The target is the small subunit of a P27 family phage terminase from Finegoldia magna, or possibly one domain of it. The site is a largely helical surface that mixes hydrophobic and polar side chains, bordered by loops.

Target sequence: MIKTKDIKKYLLDNVEEQDPVTLEKIDRYIEFVEVLQMLLNTVKEVGVTTVTTNATQKFTKANPALAEINKLNTQLLNIERSFKFKEKDIEVERVELI

The binder is a nanobody, numbered sequentially along its chain, and it begins without a reliably modelled pose.

Starting sequence: QVQLQESGGGLVQAGGSLRLSCAASGSTISNRAMGWYRQAPGKEREFVAGILPGGLTYYADSVKGRFTISRDNDTVYLQMNSLKPEDTAVYYCAASDGFLLLYELQVAYWGQGTQVTVSS

Folding the sequences together gives this model.
């Protein structure tokens, strides 16, 4: 599929300025994409529930990866909205912003 | 609410070419990752190609070098060259809610599909 190094290169090539704050956002965005990929793979392999052992008993509970997937997806969308891109006209429907 | 309509499918001989189009309506797609998926009979739907809002493209290994995804304002295209019988499938246009379309779970809107049939 797409590799995170290619996503990073795309962001670096297309942001308006590579100031330290923007560079940190890019690094953080890539980190979150990588963690999201790992968590999605965990859910695929283990399932939406997991077994926890306490002493001699086993318990079935929701895979903790599900909560983190939701958090990361929200954070990715938030970071996405904060990027400023080169000469991109992002006014798709300008009137809607009133 | 995005509505997606594919067109351009059909019957073609192996080695031939087809160009699929996906027209979007209801809301703009300019800020969304877009892609194409396909499903052959009896198989799971699989990723074919994707394009980010800024134009970065990426492909499944099985189609690299043969297929090209591109986009205009409200339309996404898939140019399919050097077609093989294993490319026979229903092709679906897909739109994400955001910047990325890495996994099918990120698809917010699907088209109805267009049949591509490649004869030997």
């Amino acid at each position: 599929m797409i590799k995170t190094k290619d996503i990073k290169k795309y962001l670096l090539d297309n942001v308006e300025e590579q100031d330290p704050v923007t560079l940190e956002k890019i690094d953080r965005y890539i980190e979150f994409v990588e963690v999201l990929q790992m968590l999605l793979n965990t859910v695929k392999e283990v399932g939406v529930t997991t077994v926890t052992t306490n002493a001699t008993q086993k318990f079935t509970k929701a895979n903790p990866a599900l909560a983190e997937i939701n958090k990361l997806n929200t954070q990715l969308l938030n970071i996405e909205r904060s990027f400023k891109f080169k000469e991109k006209d992002i006014e798709v429907e300008r009137v809607e912003l009133i | 609410q995005v509505q997606l309509q594919e067109s351009g499918g059909g019957l073609v001989q192996a080695g031939g070419s087809l160009r699929l189009s996906c027209a979007a309506s209801g809301s703009t797609i300019s800020n969304r990752a877009m892609g194409w998926y396909r499903q052959a009979p009896g198989k799971e739907r699989e990723f074919v190609a994707g394009i980010l809002p800024g134009g970065l493209t990426y492909y499944a290994d099985s189609v690299k070098g043969r297929f090209t995804i591109s986009r205009d304002n409200d339309t996404v295209y898939l140019q399919m060259n050097s077609l093989k019988p294993e490319d026979t499938a229903v092709y679906y246009c897909a739109a994400s809610d955001g910047f990325l379309l890495l996994y099918e779970l990120q698809v917010a809107y699907w088209g109805q599909g267009t049949q591509v049939t490649v004869s030997s």

All structures here are generated by a model, and all outcomes are predicted from them rather than measured.

## Candidate 1

With no starting contacts established, what does Gly54Ser/Tyr103Trp/Leu105Arg do across the binder's CDR2 and CDR3 loops?

It ranks lower than the start, which remains the current lead. The pose is still uncertain, so contacts offer no explanation.

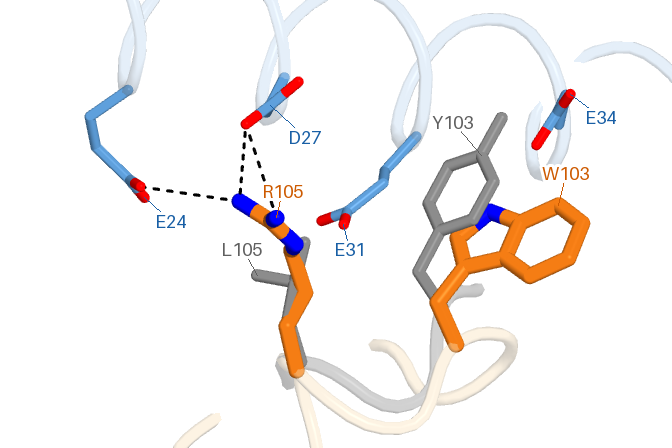
Tyr103Trp/Leu105Arg near target Glu24, Asp27, Glu31 and Glu34, with the old binder overlaid on the new pose (old side chains gray, new orange, target blue). Here and below, any dashes link polar atoms that lie close in one sampled model; only those that persist from model to model count as bonds in the text.

## Candidate 2

Thr28Tyr/Asn31Phe/Gly55His puts rings into CDR1 and CDR2, again where no contacts are established. How does it compare?

The ranking is about the same, and the edits are dropped. Extra aromatic surface here yields no dependable pose.

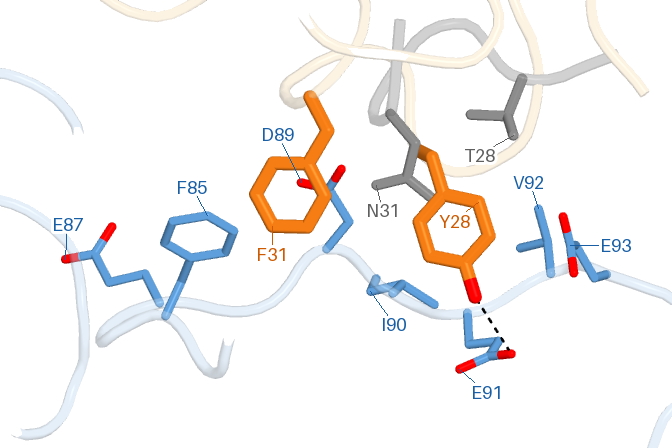
Asn31Phe/Thr28Tyr with target Phe85, Glu87 and Asp89 through Glu93.

## Candidate 3

Binder Phe99, in CDR3, has no known partner yet. What follows from Phe99Arg?

This candidate ranks higher and becomes the current lead. A pose emerges in which Arg99 packs against target Phe85 and hydrogen-bonds through its backbone to Glu80. Positive charge may suit the acidic neighborhood, although that bond does not require arginine.

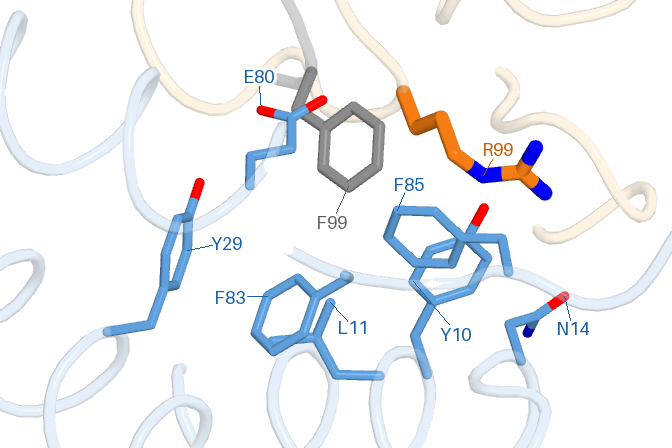
Phe99Arg with target Tyr10, Glu80, Phe83 and Phe85.

## Candidate 4

In CDR2, Gly54 only grazes target Lys88. What is the effect of Gly54Thr?

It is expected to reduce affinity sharply, and the pose becomes unreliable. Threonine branches right beside the backbone, which this loop may accommodate poorly.

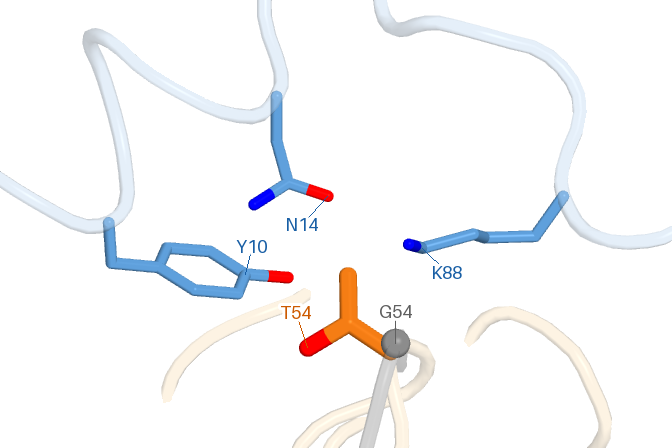
Gly54Thr overlaid on the lead's pose, with target Tyr10, Asn14 and Lys88.

## Candidate 5

Arg99 lies against target Phe85, its backbone bonded to Glu80. How does Arg99Tyr fare?

It ranks lower. Tyr99 packs against Tyr10 and Phe85, but the pose shifts and its bond to Glu80 disappears. Binder Gln106 bonds to Glu80 instead, while hydrogen bonds from Pro53 to Tyr10 and from Tyr103 to the Val33 backbone are lost. The new packing apparently fails to repay these losses.

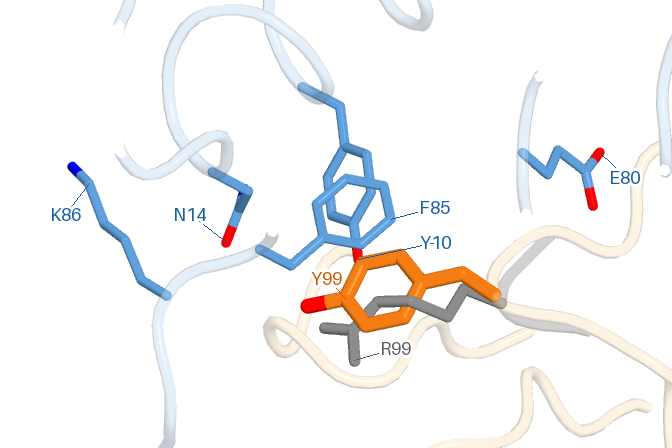
Arg99Tyr with target Tyr10, Glu80 and Phe85.

## Candidate 6

Binder Leu52 rests on Tyr10, Gly98 brushes Glu80, and Arg99 engages Glu80 and Phe85. Where does Leu52Ile/Gly98Ile/Arg99Lys place?

It ranks far lower, with no trustworthy pose. Branched isoleucines could strain the loops, or lysine could stand in poorly for arginine; these possibilities cannot be separated.

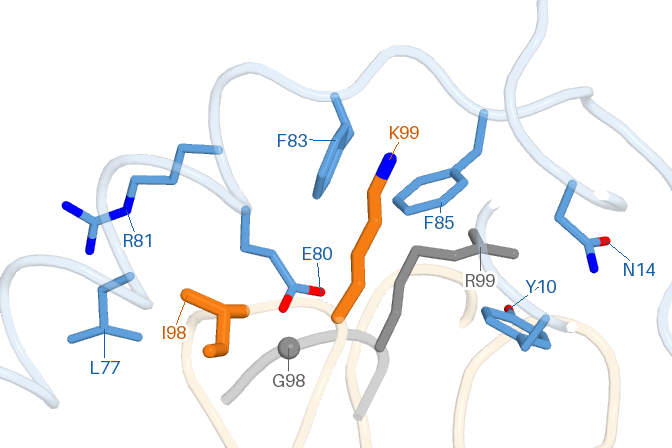
Arg99Lys/Gly98Ile with target Leu77, Glu80, Arg81 and Phe85.

## Candidate 7

Binder Tyr58 packs against Ile2, and Gln106 skims Tyr29 and Asn73. Tyr103 lies along Val33, Leu36, Gln37 and Leu40, hydrogen-bonding to Gln37 and the Val33 backbone. What does Tyr58Ala/Tyr103Asn/Gln106Lys do?

A large drop in affinity is expected, and the pose is no longer defined. Removing both rings plausibly costs hydrophobic packing, though the new lysine may contribute.

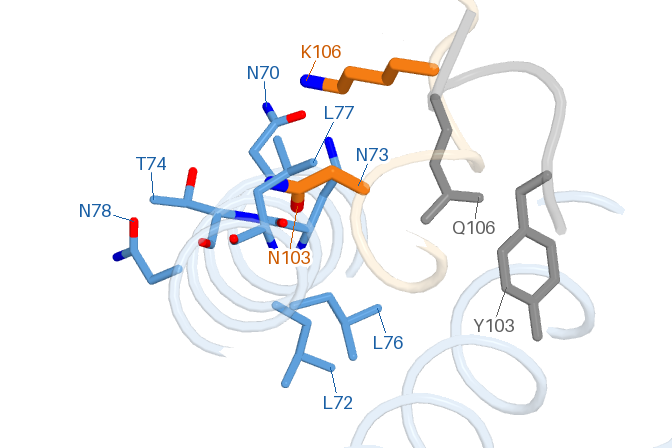
Tyr103Asn/Gln106Lys overlaid on the lead's pose, with target Asn70, Asn73, Leu76 and Leu77.

## Candidate 8

Pro53, in CDR2, makes a backbone hydrogen bond to target Tyr10. Does Pro53Arg change the ranking?

It does, ranking lower. Arg53 keeps that bond, so the contacts leave the decline unexplained.

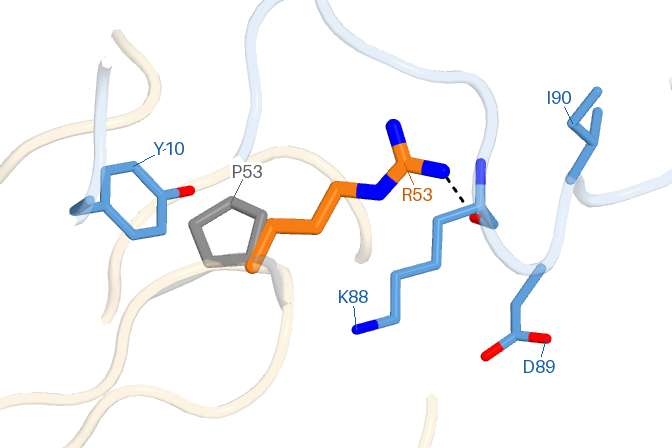
Pro53Arg with target Tyr10, Lys88, Asp89 and Ile90.

## Candidate 9

Leu100, in CDR3, sits among target Tyr10, Tyr29 and Glu80. What happens with Leu100Tyr?

The candidate ranks far lower and has no settled pose. A longer, rigid ring with a polar tip probably overfills the space that leucine occupies.

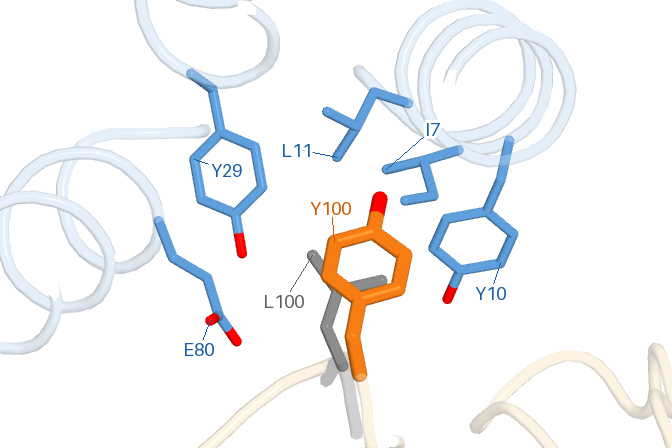
Leu100Tyr overlaid on the lead's pose, with target Ile7, Tyr10, Tyr29 and Glu80.

## Candidate 10

Further along CDR3, Leu105 packs against target Asn73. How does Leu105Glu compare?

It is expected to reduce affinity, and the model cannot place the binder reliably. Glutamate could in principle hydrogen-bond to asparagine, but losing leucine's nonpolar bulk seems to matter more.

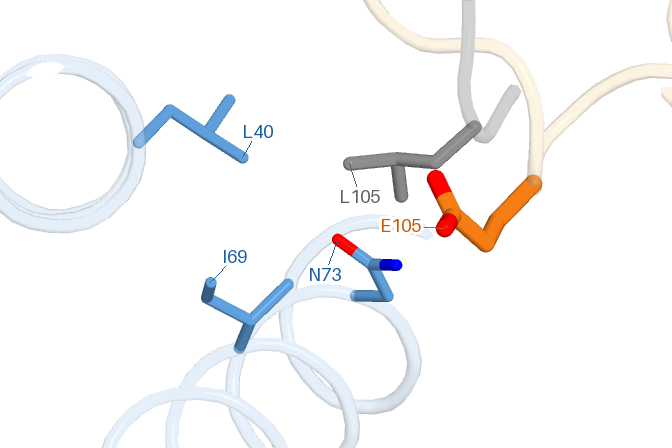
Leu105Glu with target Leu40, Ile69 and Asn73.

## Candidate 11

Binder Tyr58 touches Ile2, Leu102 touches Ile2, Ile7 and Val33, and Tyr103 spans the helix from Val33 to Leu40. What comes of Tyr58Phe/Leu102Ala/Tyr103Glu?

It ranks far lower, leaving the pose in doubt. Shrinking one side chain and charging its neighbor likely suits this hydrophobic surface badly, but no single edit can be blamed.

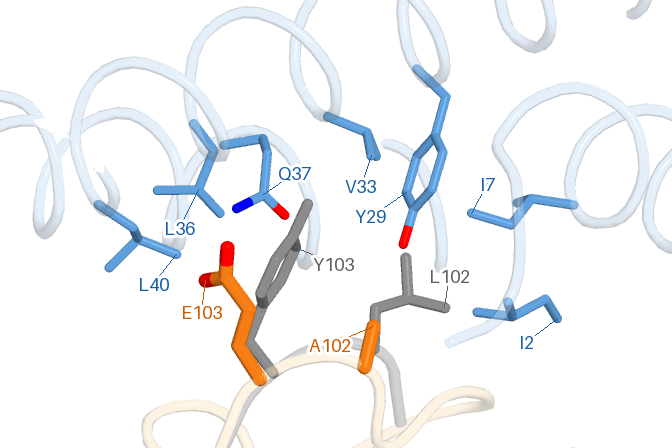
Tyr103Glu/Leu102Ala overlaid on the lead's pose, with target Ile2, Ile7, Val33, Gln37 and Leu40.

## Candidate 12

Pro53 meets target Tyr10 through its backbone. What is expected of Pro53Val?

Predicted affinity is essentially unchanged, and the lead keeps proline. Val53 preserves the backbone bond. Given the result with arginine, this position may prefer a compact, uncharged side chain.

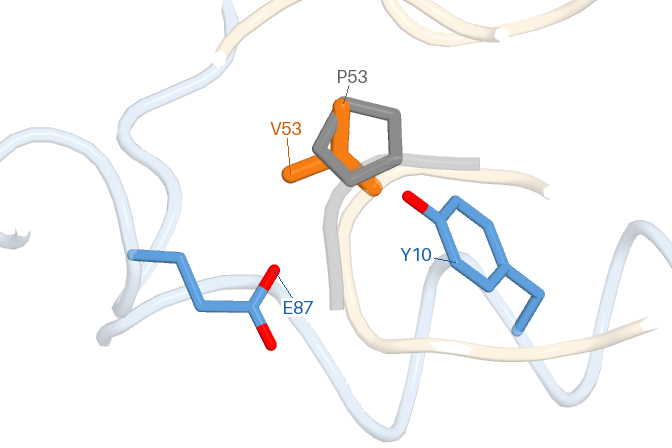
Pro53Val with target Tyr10 and Glu87.

## Candidate 13

Tyr58, in CDR2, leans on target Ile2. How does Tyr58Ile rank?

It ranks lower. Ile58 still reaches Ile2, but the pose moves and binder Tyr103 loses its bond to the Val33 backbone. Tyrosine's shape may help set the angle of the whole nanobody.

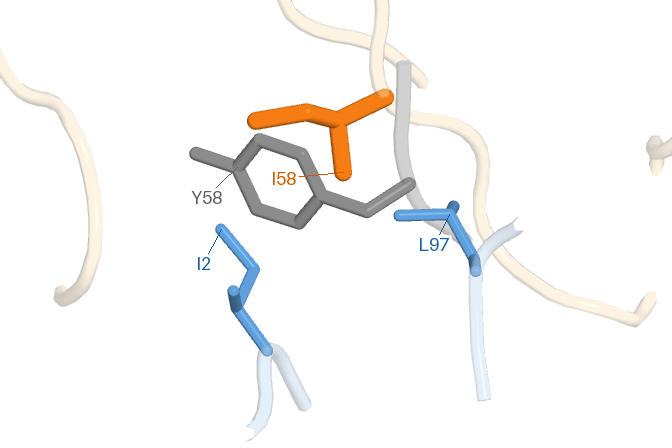
Tyr58Ile with target Ile2 and Leu97.

## Candidate 14

Leu105 rests against target Asn73. What does shortening it with Leu105Ala do?

Reduced affinity is expected, and the pose becomes uncertain. Alanine adds no charge, so this result and the glutamate one together suggest that leucine's own packing matters.

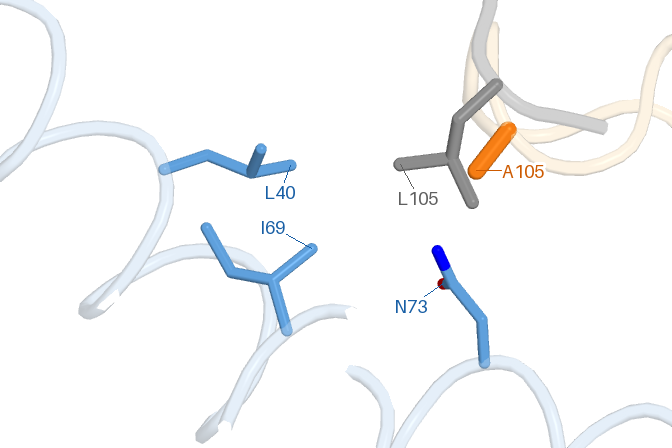
Leu105Ala with target Leu40, Ile69 and Asn73.

## Candidate 15

In CDR2, Leu52 packs against target Tyr10. What is the outcome of Leu52Phe?

The edit is expected to enhance affinity and joins Arg99 in the current lead. Phe52 reaches Ile2 as well as Tyr10, and binder Leu100 gains a backbone hydrogen bond to Glu80. The broader ring probably fills this hydrophobic patch more completely.

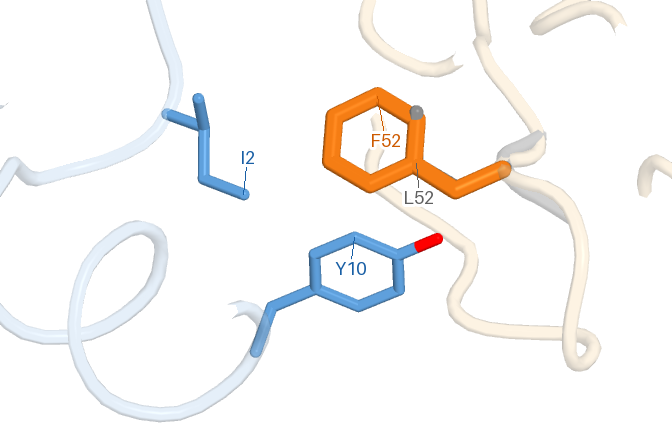
Leu52Phe with target Ile2 and Tyr10.

## Candidate 16

In the current lead, Gly54 has no consistent contact with the target. What does Gly54Arg bring?

It ranks about level and is set aside. Arg54 packs against target Lys86, evidently with little net benefit. Unlike threonine, arginine is unbranched near the backbone, which may be why it is tolerated.

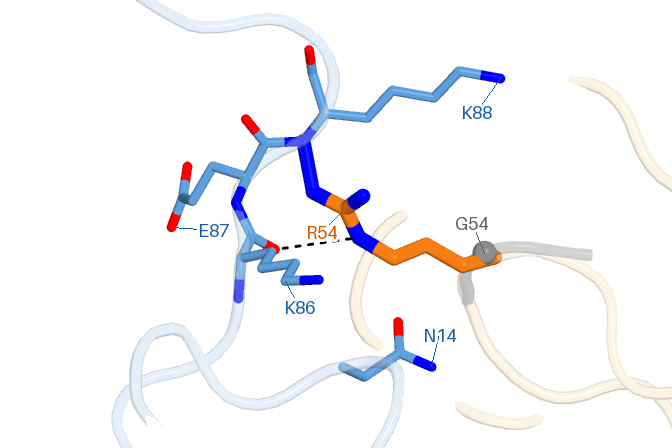
Gly54Arg with target Asn14, Lys86, Glu87 and Lys88.

## Candidate 17

Gly54 still lacks a steady partner, and Arg99 engages Glu80 and Phe85. Tyr103 packs against Met1, Val33, Leu36 and Leu40, bonding to Gln37 and the Val33 backbone. How does Gly54Arg/Arg99Phe/Tyr103Thr fare?

It ranks far higher and becomes the current lead, in a shifted pose. Arg54 packs against Tyr10, Asn14, Phe85 and Lys88, and hydrogen-bonds through its backbone to Tyr10 and also to the backbone of Lys86. Phe99 keeps the backbone bond to Glu80 and packs against Glu80 and Phe85. Thr103 touches only Leu40.

Elsewhere, binder Phe52 gains Ile7, Leu56 gains Ile2, and Leu105 gains Ile69. Pro53 loses its bond to Tyr10, and Leu100 gives up both Tyr10 and its bond to Glu80.

Gly54Arg alone changed little, and Phe99 was present in the poorly defined start, so the gain appears to depend on the combination. Perhaps the smaller residue at 103 lets the nanobody settle where Arg54 fits, but no candidate tests that edit alone.

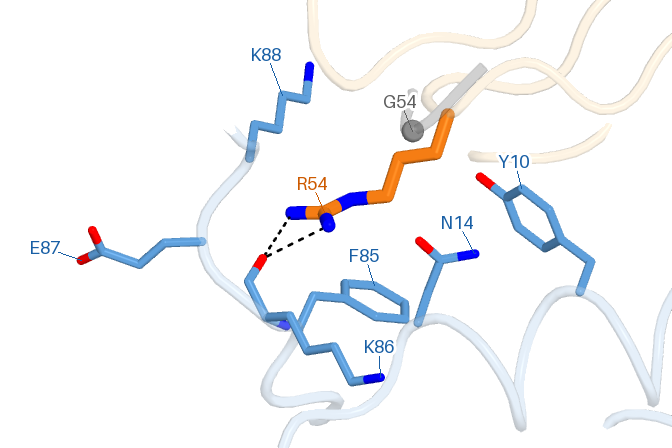
Gly54Arg with target Tyr10, Asn14, Phe85, Lys86 and Lys88.

## The resulting design

Candidate 17 is the best overall, ranking far above the start with a confidently predicted interface. Its net edits are Leu52Phe/Gly54Arg/Tyr103Thr, since position 99 has returned to phenylalanine.

Final sequence: QVQLQESGGGLVQAGGSLRLSCAASGSTISNRAMGWYRQAPGKEREFVAGIFPRGLTYYADSVKGRFTISRDNDTVYLQMNSLKPEDTAVYYCAASDGFLLLTELQVAYWGQGTQVTVSS

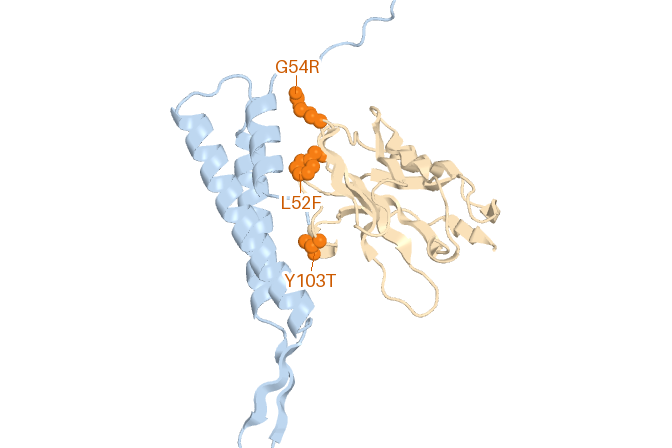
The final complex, target pale blue and binder pale orange, with side chains that differ from the start as orange spheres.

The predictions favor hydrophobic CDR2 side chains over target Ile2, Ile7 and Tyr10: phenylalanine at binder position 52, supported by Leu56 and Tyr58. In the final combination, long, flexible Arg54 extends the interface toward the target's Phe85 to Lys88 loop, where binder Ser30 also makes a backbone hydrogen bond to Lys88.

In CDR3, they favor a residue at 99 that packs against Phe85 while its backbone bonds to Glu80, whether arginine or phenylalanine depending on context. Leucines suit positions 100, against Tyr29 and Leu76, and 105, against Ile69. Small Thr103 suffices beside Leu40 in the final pose, while Asp97 packs against Leu77 and Gln106 hydrogen-bonds to Asn73.

The predictions disfavor arginine at 53, threonine at 54, isoleucine at 58, tyrosine at 99 or 100, and alanine or glutamate at 105. Each was tested in an earlier pose, so these preferences may change with the surrounding edits.